# Side-chain swaps in a minibinder against a Hyphomicrobium ADP-ribose pyrophosphatase

The target was ADP-ribose pyrophosphatase from Hyphomicrobium: MPRDAHDEACPILHDTAHRTGPWPRAAASAVLFRGESVLLVERGSDPDAGHWSLPGGTIEAGETAEEAARREAHEETGLYGHMEGLAGVYDVIDRDDNGNVVLHYVIACYFGSAVDGQPRPASDVRQAEFVALDKLQDLRLTNGTRCVIEKAWQLLAADVAQAVAKASERE

The starting binder was: RFPRNYDPPEAMESLISWVRMMLKALGLQGASREEIRPVVKEVAKRFFGTDDEEIIEAVVDYLAR

Co-folded model of the target and the binder:
């Protein structure tokens, strides 16, 4: 199926050697809420330069996916997150004009809440900001980011509902 | 009182905003004080680190008006 019209990232062959396998690779990302806002980063490097995404990156040997999500959020924004759970596992697959796979990440996405503090962009990140959920349509988001955020919000609300119900049972 | 470096007016506005979104997500828009209060308590504890009853009741009163 065709990609979202927003998927305009230029596929210039700058680092072709970096796109050779092995694929797939494991990555993790974090949906960190603060009230009605979510922590997003604007990518500074191709191919996604100028697009906004969740903080995240490659899982390093010896860490869990949740640890990677937490580490990447801190490396890219200076903020830690309190993780509530797994939002989902998602594939990002790019193919060349001949249909050959040139990129494949399997991404474990965790959700939770951000600790207090102001985000500071670092690493590959041009900007790091809390963006209001009702303003997401105003950003060029990487493919799938909006859907993951919406799923994570539903899961967070369900966790709160469950905690409220448990508290009522003790009363 | 809110813990940490929250500015009291900003922290209260943020807590109210969180609770509104949570009530909407839970299908509790227009809910009674009895339905709102547990949500306020959970949001205050989970995201703001407070169980201060004065803060909780102020938010409940604001949302019920």
């Amino acid at each position: 199926m065709p990609r979202d019209a927003h998927d305009e990232a230029c596929p210039i062959l700058h680092d072709t050697a970096h796109r050779t396998g092995p694929w797939p690779r494991a990555a993790a990302s974090a949906v960190l809420f603060r009230g009605e806002s979510v922590l997003l980063v604007e990518r500074g490097s191709d191919p996604d330069a100028g697009h906004w995404s969740l903080p995240g990156g490659t899982i390093e040997a010896g860490e869990t996916a949740e640890e990677a999500a937490r580490r990447e959020a801190h490396e890219e924004t200076g903020l830690y997150g309190h993780m509530e759970g797994l939002a989902g596992v998602y594939d990002v697959i790019d193919r060349d004009d001949n249909g050959n796979v040139v990129l494949h990440y399997v991404i474990a996405c965790y959700f939770g809440s951000a600790v207090d503090g102001q985000p500071r962009p670092a690493s590959d990140v041009r900007q790091a900001e809390f963006v209001a959920l009702d303003k997401l349509q105003d950003l060029r988001l990487t493919n799938g980011t909006r859907c993951v955020i919406e799923k994570a919000w539903q899961l967070l609300a369900a966790d709160v509902a469950q905690a409220v119900a448990k508290a009522s049972e003790r009363e | 009182r809110f813990p940490r470096n929250y500015d009291p007016p900003e922290a209260m506005e943020s807590l109210i905003s969180w609770v509104r979104m949570m009530l909407k997500a839970l299908g509790l828009q227009g809910a009674s004080r009895e339905e709102i209060r547990p949500v306020v308590k959970e949001v205050a504890k989970r995201f703001f680190g407070t169980d201060d009853e004065e803060i909780i009741e102020a938010v409940v009163d604001y949302l019920a008006r």

All structures and binding outcomes here were predicted by computer, and none was measured in the lab.

Candidate 1. With A25Q, in the binder's first helix, predicted affinity stayed about level with the starting design, which served as the reference. Neither had a reliable placement on the target, so the longer, polar side chain could not be assigned any contacts.

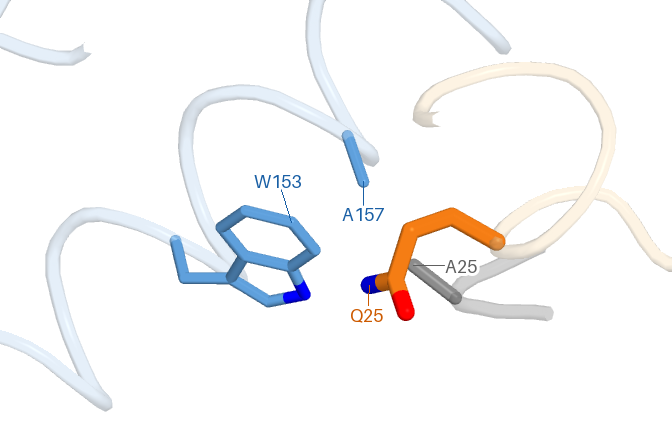
A25Q near target W153 and A157, with the old side chain gray, the new one orange and target residues blue. These views use one predicted model apiece and draw its polar contacts as dashes; the text counts only contacts that most of the models share.

Candidate 2. M21I and L26Y in helix 1, with P38A in helix 2, made the binder less sticky in the prediction. The candidate added a branched side chain and an aromatic ring and removed a proline, but its docking was too uncertain to explain the loss.

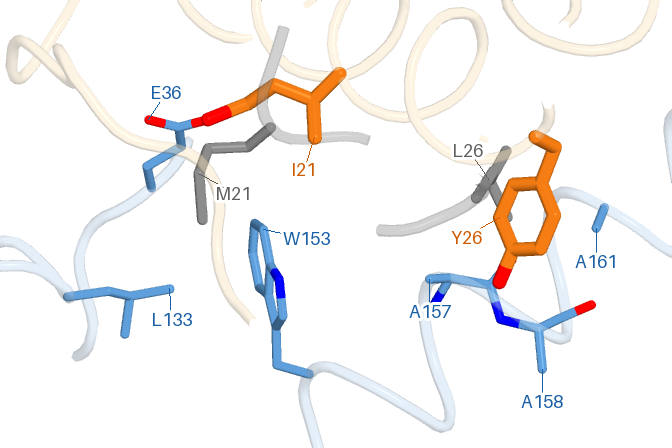
L26Y and M21I near target E36, L133, W153, A157 and A161.

Candidate 3. R4Y and Y6L in the opening loop, plus E42M in helix 2, were predicted to reduce affinity. Trading two charges for greasier side chains did not settle the binder onto a site.

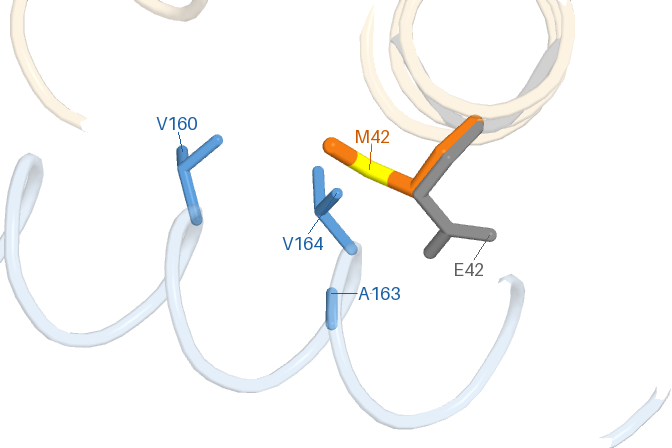
E42M near target V160, A163 and V164, with the old binder laid onto the new pose.

Candidate 4. The variant with W18F in helix 1 and E42A in helix 2 performed worse than the reference in the calculation. Both side chains shrank, but there were no trustworthy contacts to compare.

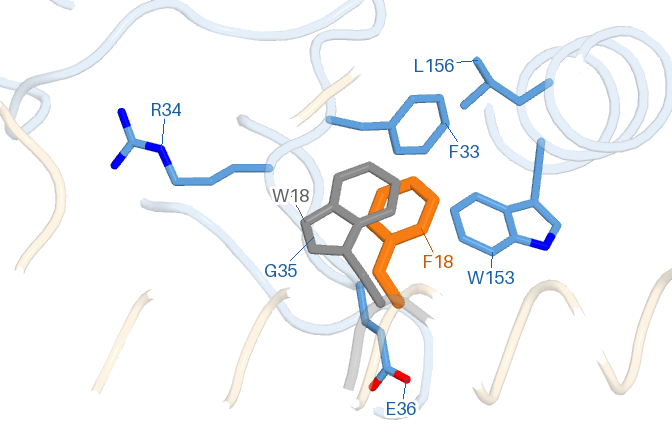
W18F near target F33, R34, G35, E36, W153 and L156.

Candidate 5. M21I with V39W brought a predicted loss of affinity. The bulky ring in helix 2 came with no dependable docking, so the cause remained unknown.

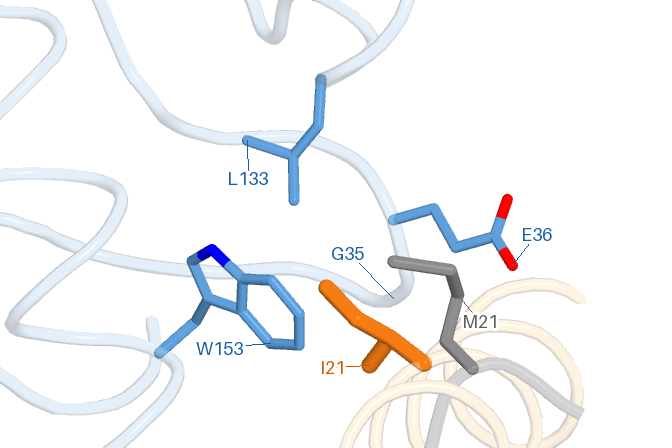
M21I near target G35, E36, L133 and W153.

Candidate 6. E42H and F47R, both in helix 2, were expected to hurt binding. They removed an acid and turned a hydrophobic ring into a positive charge, with the binder's position still unresolved.

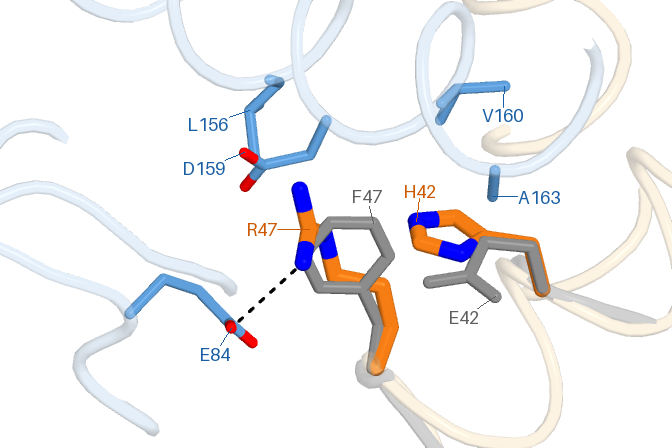
F47R and E42H near target E84, L156, D159, V160 and A163, with the old binder laid onto the new pose.

Candidate 7. With R4Q, S17T and P38M, predicted affinity sank below the reference. These swaps spanned the opening loop and two helices, and again no reliable interface emerged to account for the result.

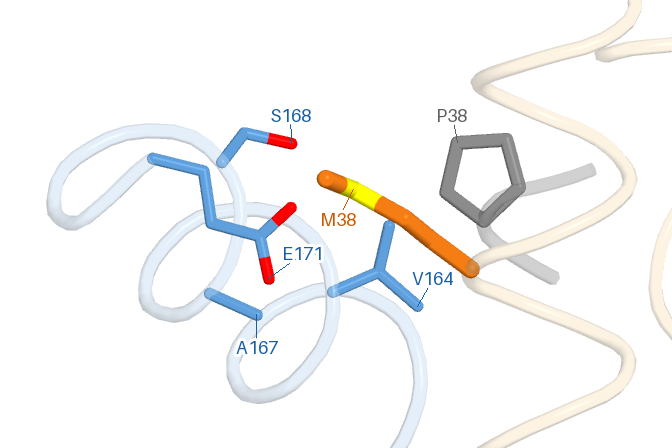
P38M near target V164, A167, S168 and E171.

Candidate 8. W18M, M21R and L26M left the modelled binder about as sticky as before. Helix 1 did now have identifiable contacts: M18 lay against target G35 and W153, R21 against L133 and W153, and M26 against A157 and A161. These brought no clear advantage, and the starting design remained the reference.

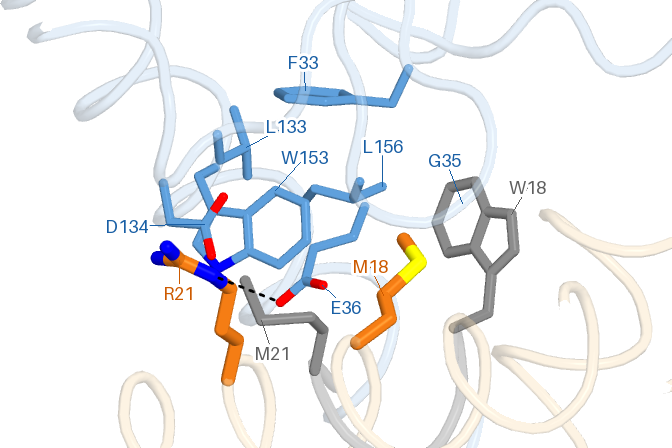
W18M and M21R near target F33, G35, E36, L133, W153 and L156.

Candidate 9. A25T was predicted to enhance affinity greatly. Where the alanine design had no settled position, T25 hydrogen-bonded to target W153 and nestled against W153 and A157 on a target helix. Threonine offers a hydroxyl and a methyl close to the backbone, which probably suited this partly polar, partly greasy spot. Glutamine's longer reach had brought no such benefit. This candidate became the reference.

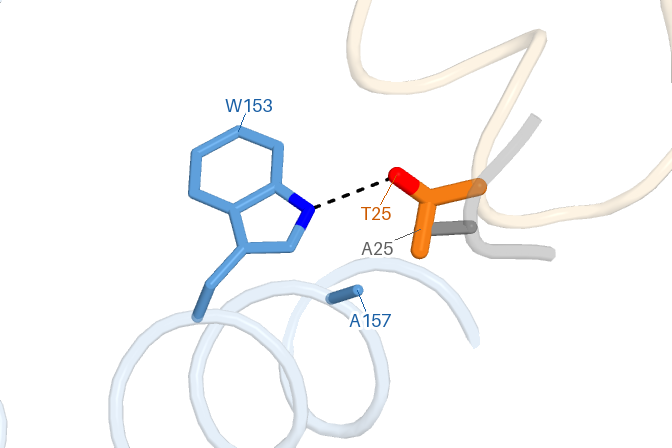
A25T beside target W153 and A157.

Candidate 10. The Y6V variant performed on par with the reference in the prediction and was not kept. Y6 had rested on target loop residue D116, which the shorter valine only grazed. That contact apparently contributed little.

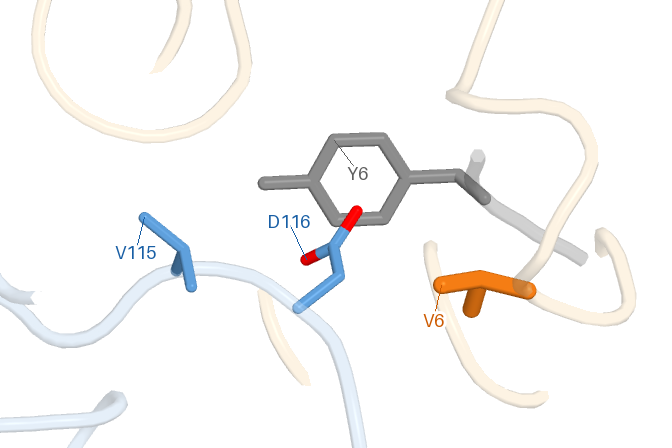
Y6V beside target V115 and D116.

Candidate 11. M21G with Y62E brought a large predicted affinity gain. M21 had pressed against target E36 and W153, whereas glycine hardly reached them. Meanwhile binder K24 gained a salt bridge to E36, M22 reached target L156, and R46 reached V160. Removing bulk may have let the binder seat more closely. Position 62, in helix 3, had no lasting target contact in either form, but its contribution could not be separated. Both swaps entered the reference.

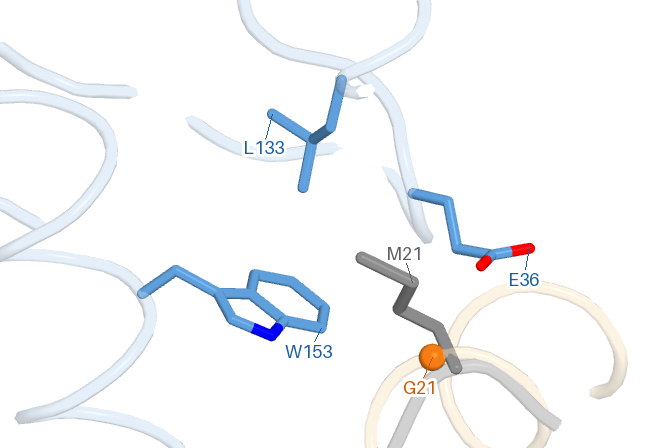
M21G beside target E36, L133 and W153.

Candidate 12. G21S, M22L and F47I together were expected to hurt binding badly. S21 gained a hydrogen bond to target E36, but E36 lost its salt bridge with binder K24 and its backbone hydrogen bond with binder S17. M22 had covered target W153, L156, A157 and V160, while the branched leucine kept only W153 and A157. I47 retained phenylalanine's partners, target S113 and L156. Crowding at 21 and poorer coverage at 22 were both plausible causes.

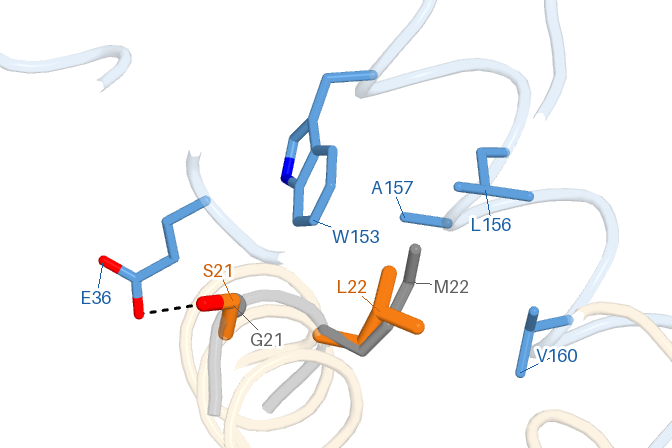
M22L and G21S beside target E36, W153, L156, A157 and V160.

Candidate 13. With R20K, P38Q and R46A, predicted affinity fell far below the reference. R46 had formed a salt bridge with target E84, hydrogen-bonded to the D159 backbone and leaned on D159 and V160. Alanine kept none of this. K20 also lost arginine's salt bridge to target E36, although Q38 made fuller contact with V164. Losing two pairings with target acids probably outweighed the added packing.

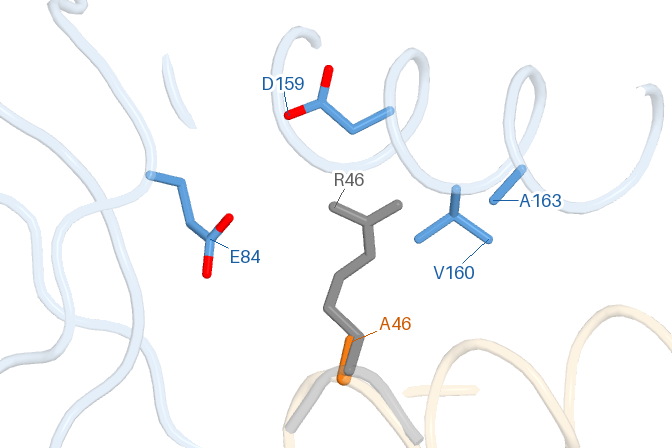
R46A beside target E84, D159, V160 and A163.

Candidate 14. W18F alone made the modelled binder less sticky. Tryptophan had spanned target F33, R34, G35, S113, W153 and L156, and the smaller ring let go of S113 and L156. Binder V43 and F47 picked up target V160 as R46 lost it, but this apparently did not make up for the reduced coverage.

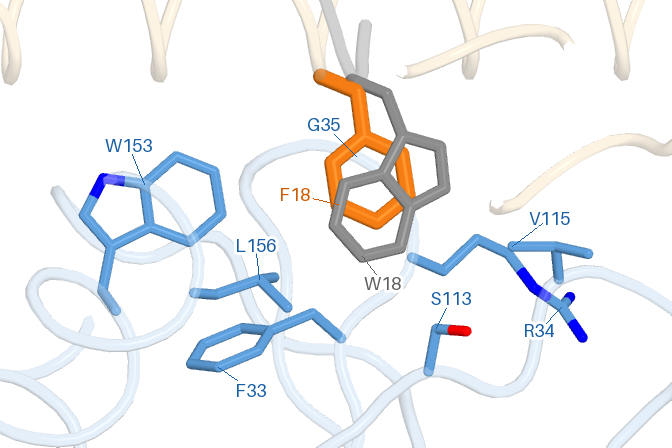
W18F beside target F33, R34, G35, S113, W153 and L156.

Candidate 15. L26T, P38F and F47A were predicted to reduce affinity sharply. T26 kept target A161 but lost A157. A47 gave up packing on S113 and L156 and instead made a backbone hydrogen bond to G35. F38 met target E171, whereas proline had brushed V164. The whole binder shifted, and its W18 lost target F33 and R34. Shrinking two hydrophobic anchors may have unseated it, though the new ring could also have contributed.

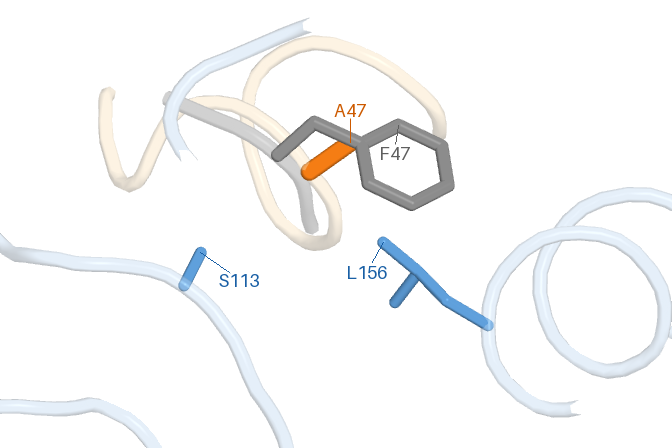
F47A beside target S113 and L156, with the old binder laid onto the new pose.

Candidate 16. The variant with N5D and V39M performed about as well as the reference in the calculation and was set aside. Position 5 only skimmed target D116 either way. V39 had grazed target V164, while M39 lay on V160. Binder R46 exchanged its backbone hydrogen bond and packing with D159 for a salt bridge, so gains and losses may have cancelled.

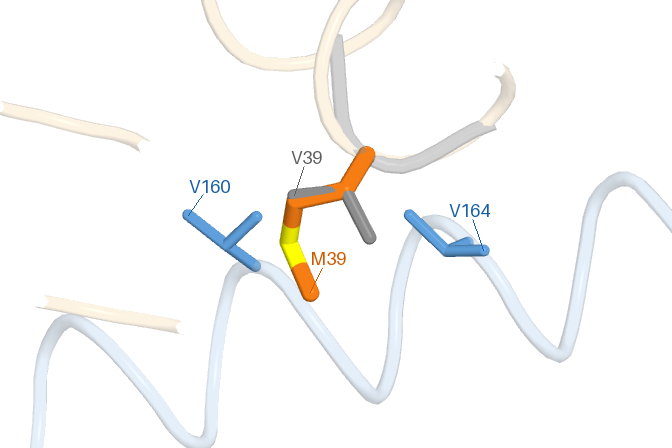
V39M beside target V160 and V164.

Candidate 17. K24E, T25L and E42D brought a large predicted loss of affinity. The binder no longer docked reliably. K24E put an acid where lysine had paired with target E36, and T25L removed the hydroxyl that had bonded to W153. E42D shortened a side chain that had lain along target V160, A163 and V164. Any of these could have contributed.

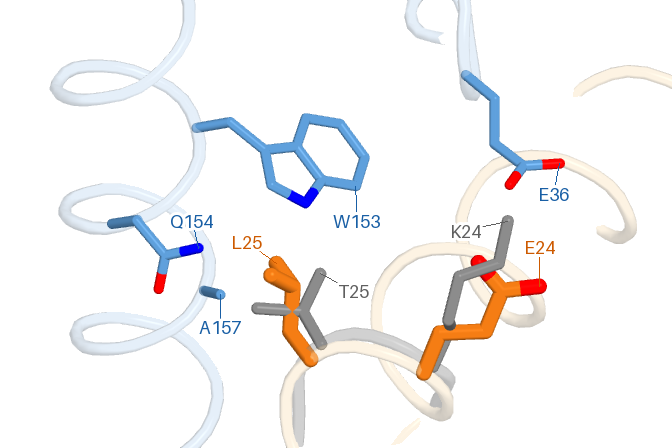
T25L and K24E near target E36, W153, Q154 and A157, with the variant laid onto the earlier design's pose.

Candidate 18. Y6L, S14I and W18F together were predicted to help binding. L6 kept the contact with target D116. S14 had scarcely met target R34 and G35, whereas I14 packed against R34, probably using the arginine's hydrocarbon stem. F18 again lost S113 and L156, while binder S17, P38 and V43 gained packing on target G35, V164 and V160, respectively. Since W18F alone had been unfavorable, the gain seemed to depend on one or both companion swaps. All three were kept.

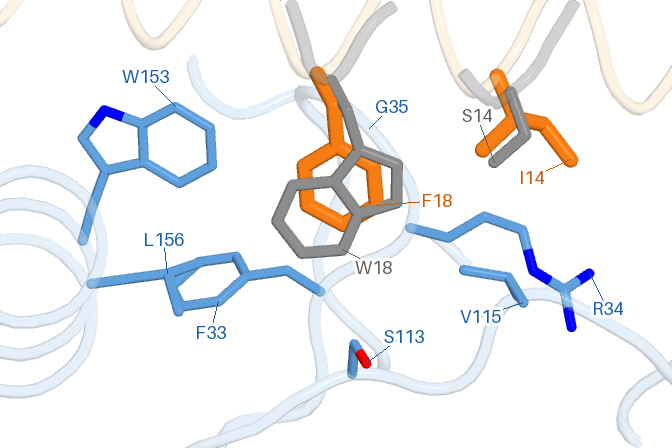
W18F and S14I beside target F33, R34, G35, S113, W153 and L156.

Candidate 18 was the best overall, carrying Y6L, S14I, W18F, M21G, A25T and Y62E. It had a confidently modelled interface and far better predicted binding than the start.

Its sequence was: RFPRNLDPPEAMEILISFVRGMLKTLGLQGASREEIRPVVKEVAKRFFGTDDEEIIEAVVDELAR

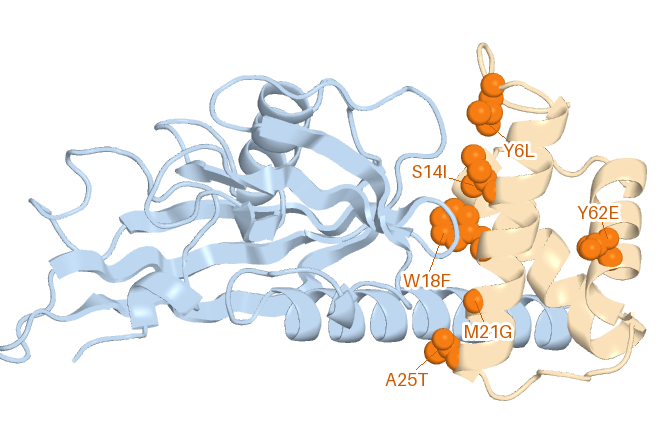
The final complex, with the target pale blue, the binder pale orange and side chains that differ from the start as orange spheres.

The predictions favored a binder that covered the target helix from W153 to V164 and the neighboring stretch from F33 to E36. The clearest preference was for threonine at binder position 25, small and able to hydrogen-bond to W153. Around it, the favored designs had an aromatic ring at 18, a flexible methionine at 22, and large hydrophobic residues at 26 and 47. Glycine at 21 and isoleucine at 14 also belonged to the best design, though neither was tested alone.

At the polar edges, the predictions favored positive side chains facing target acids, with K24 at E36 and R46 at E84. Binder S17 supplied a hydrogen bond to the E36 backbone, and the long E42 side chain lay across target V160, A163 and V164.

They argued against shrinking W18 by itself. On the evidence of combined swaps, they also argued against restoring a side chain at 21, trimming the anchors at 22, 26 and 47, removing the arginines at 20 and 46, or placing an acid opposite target E36.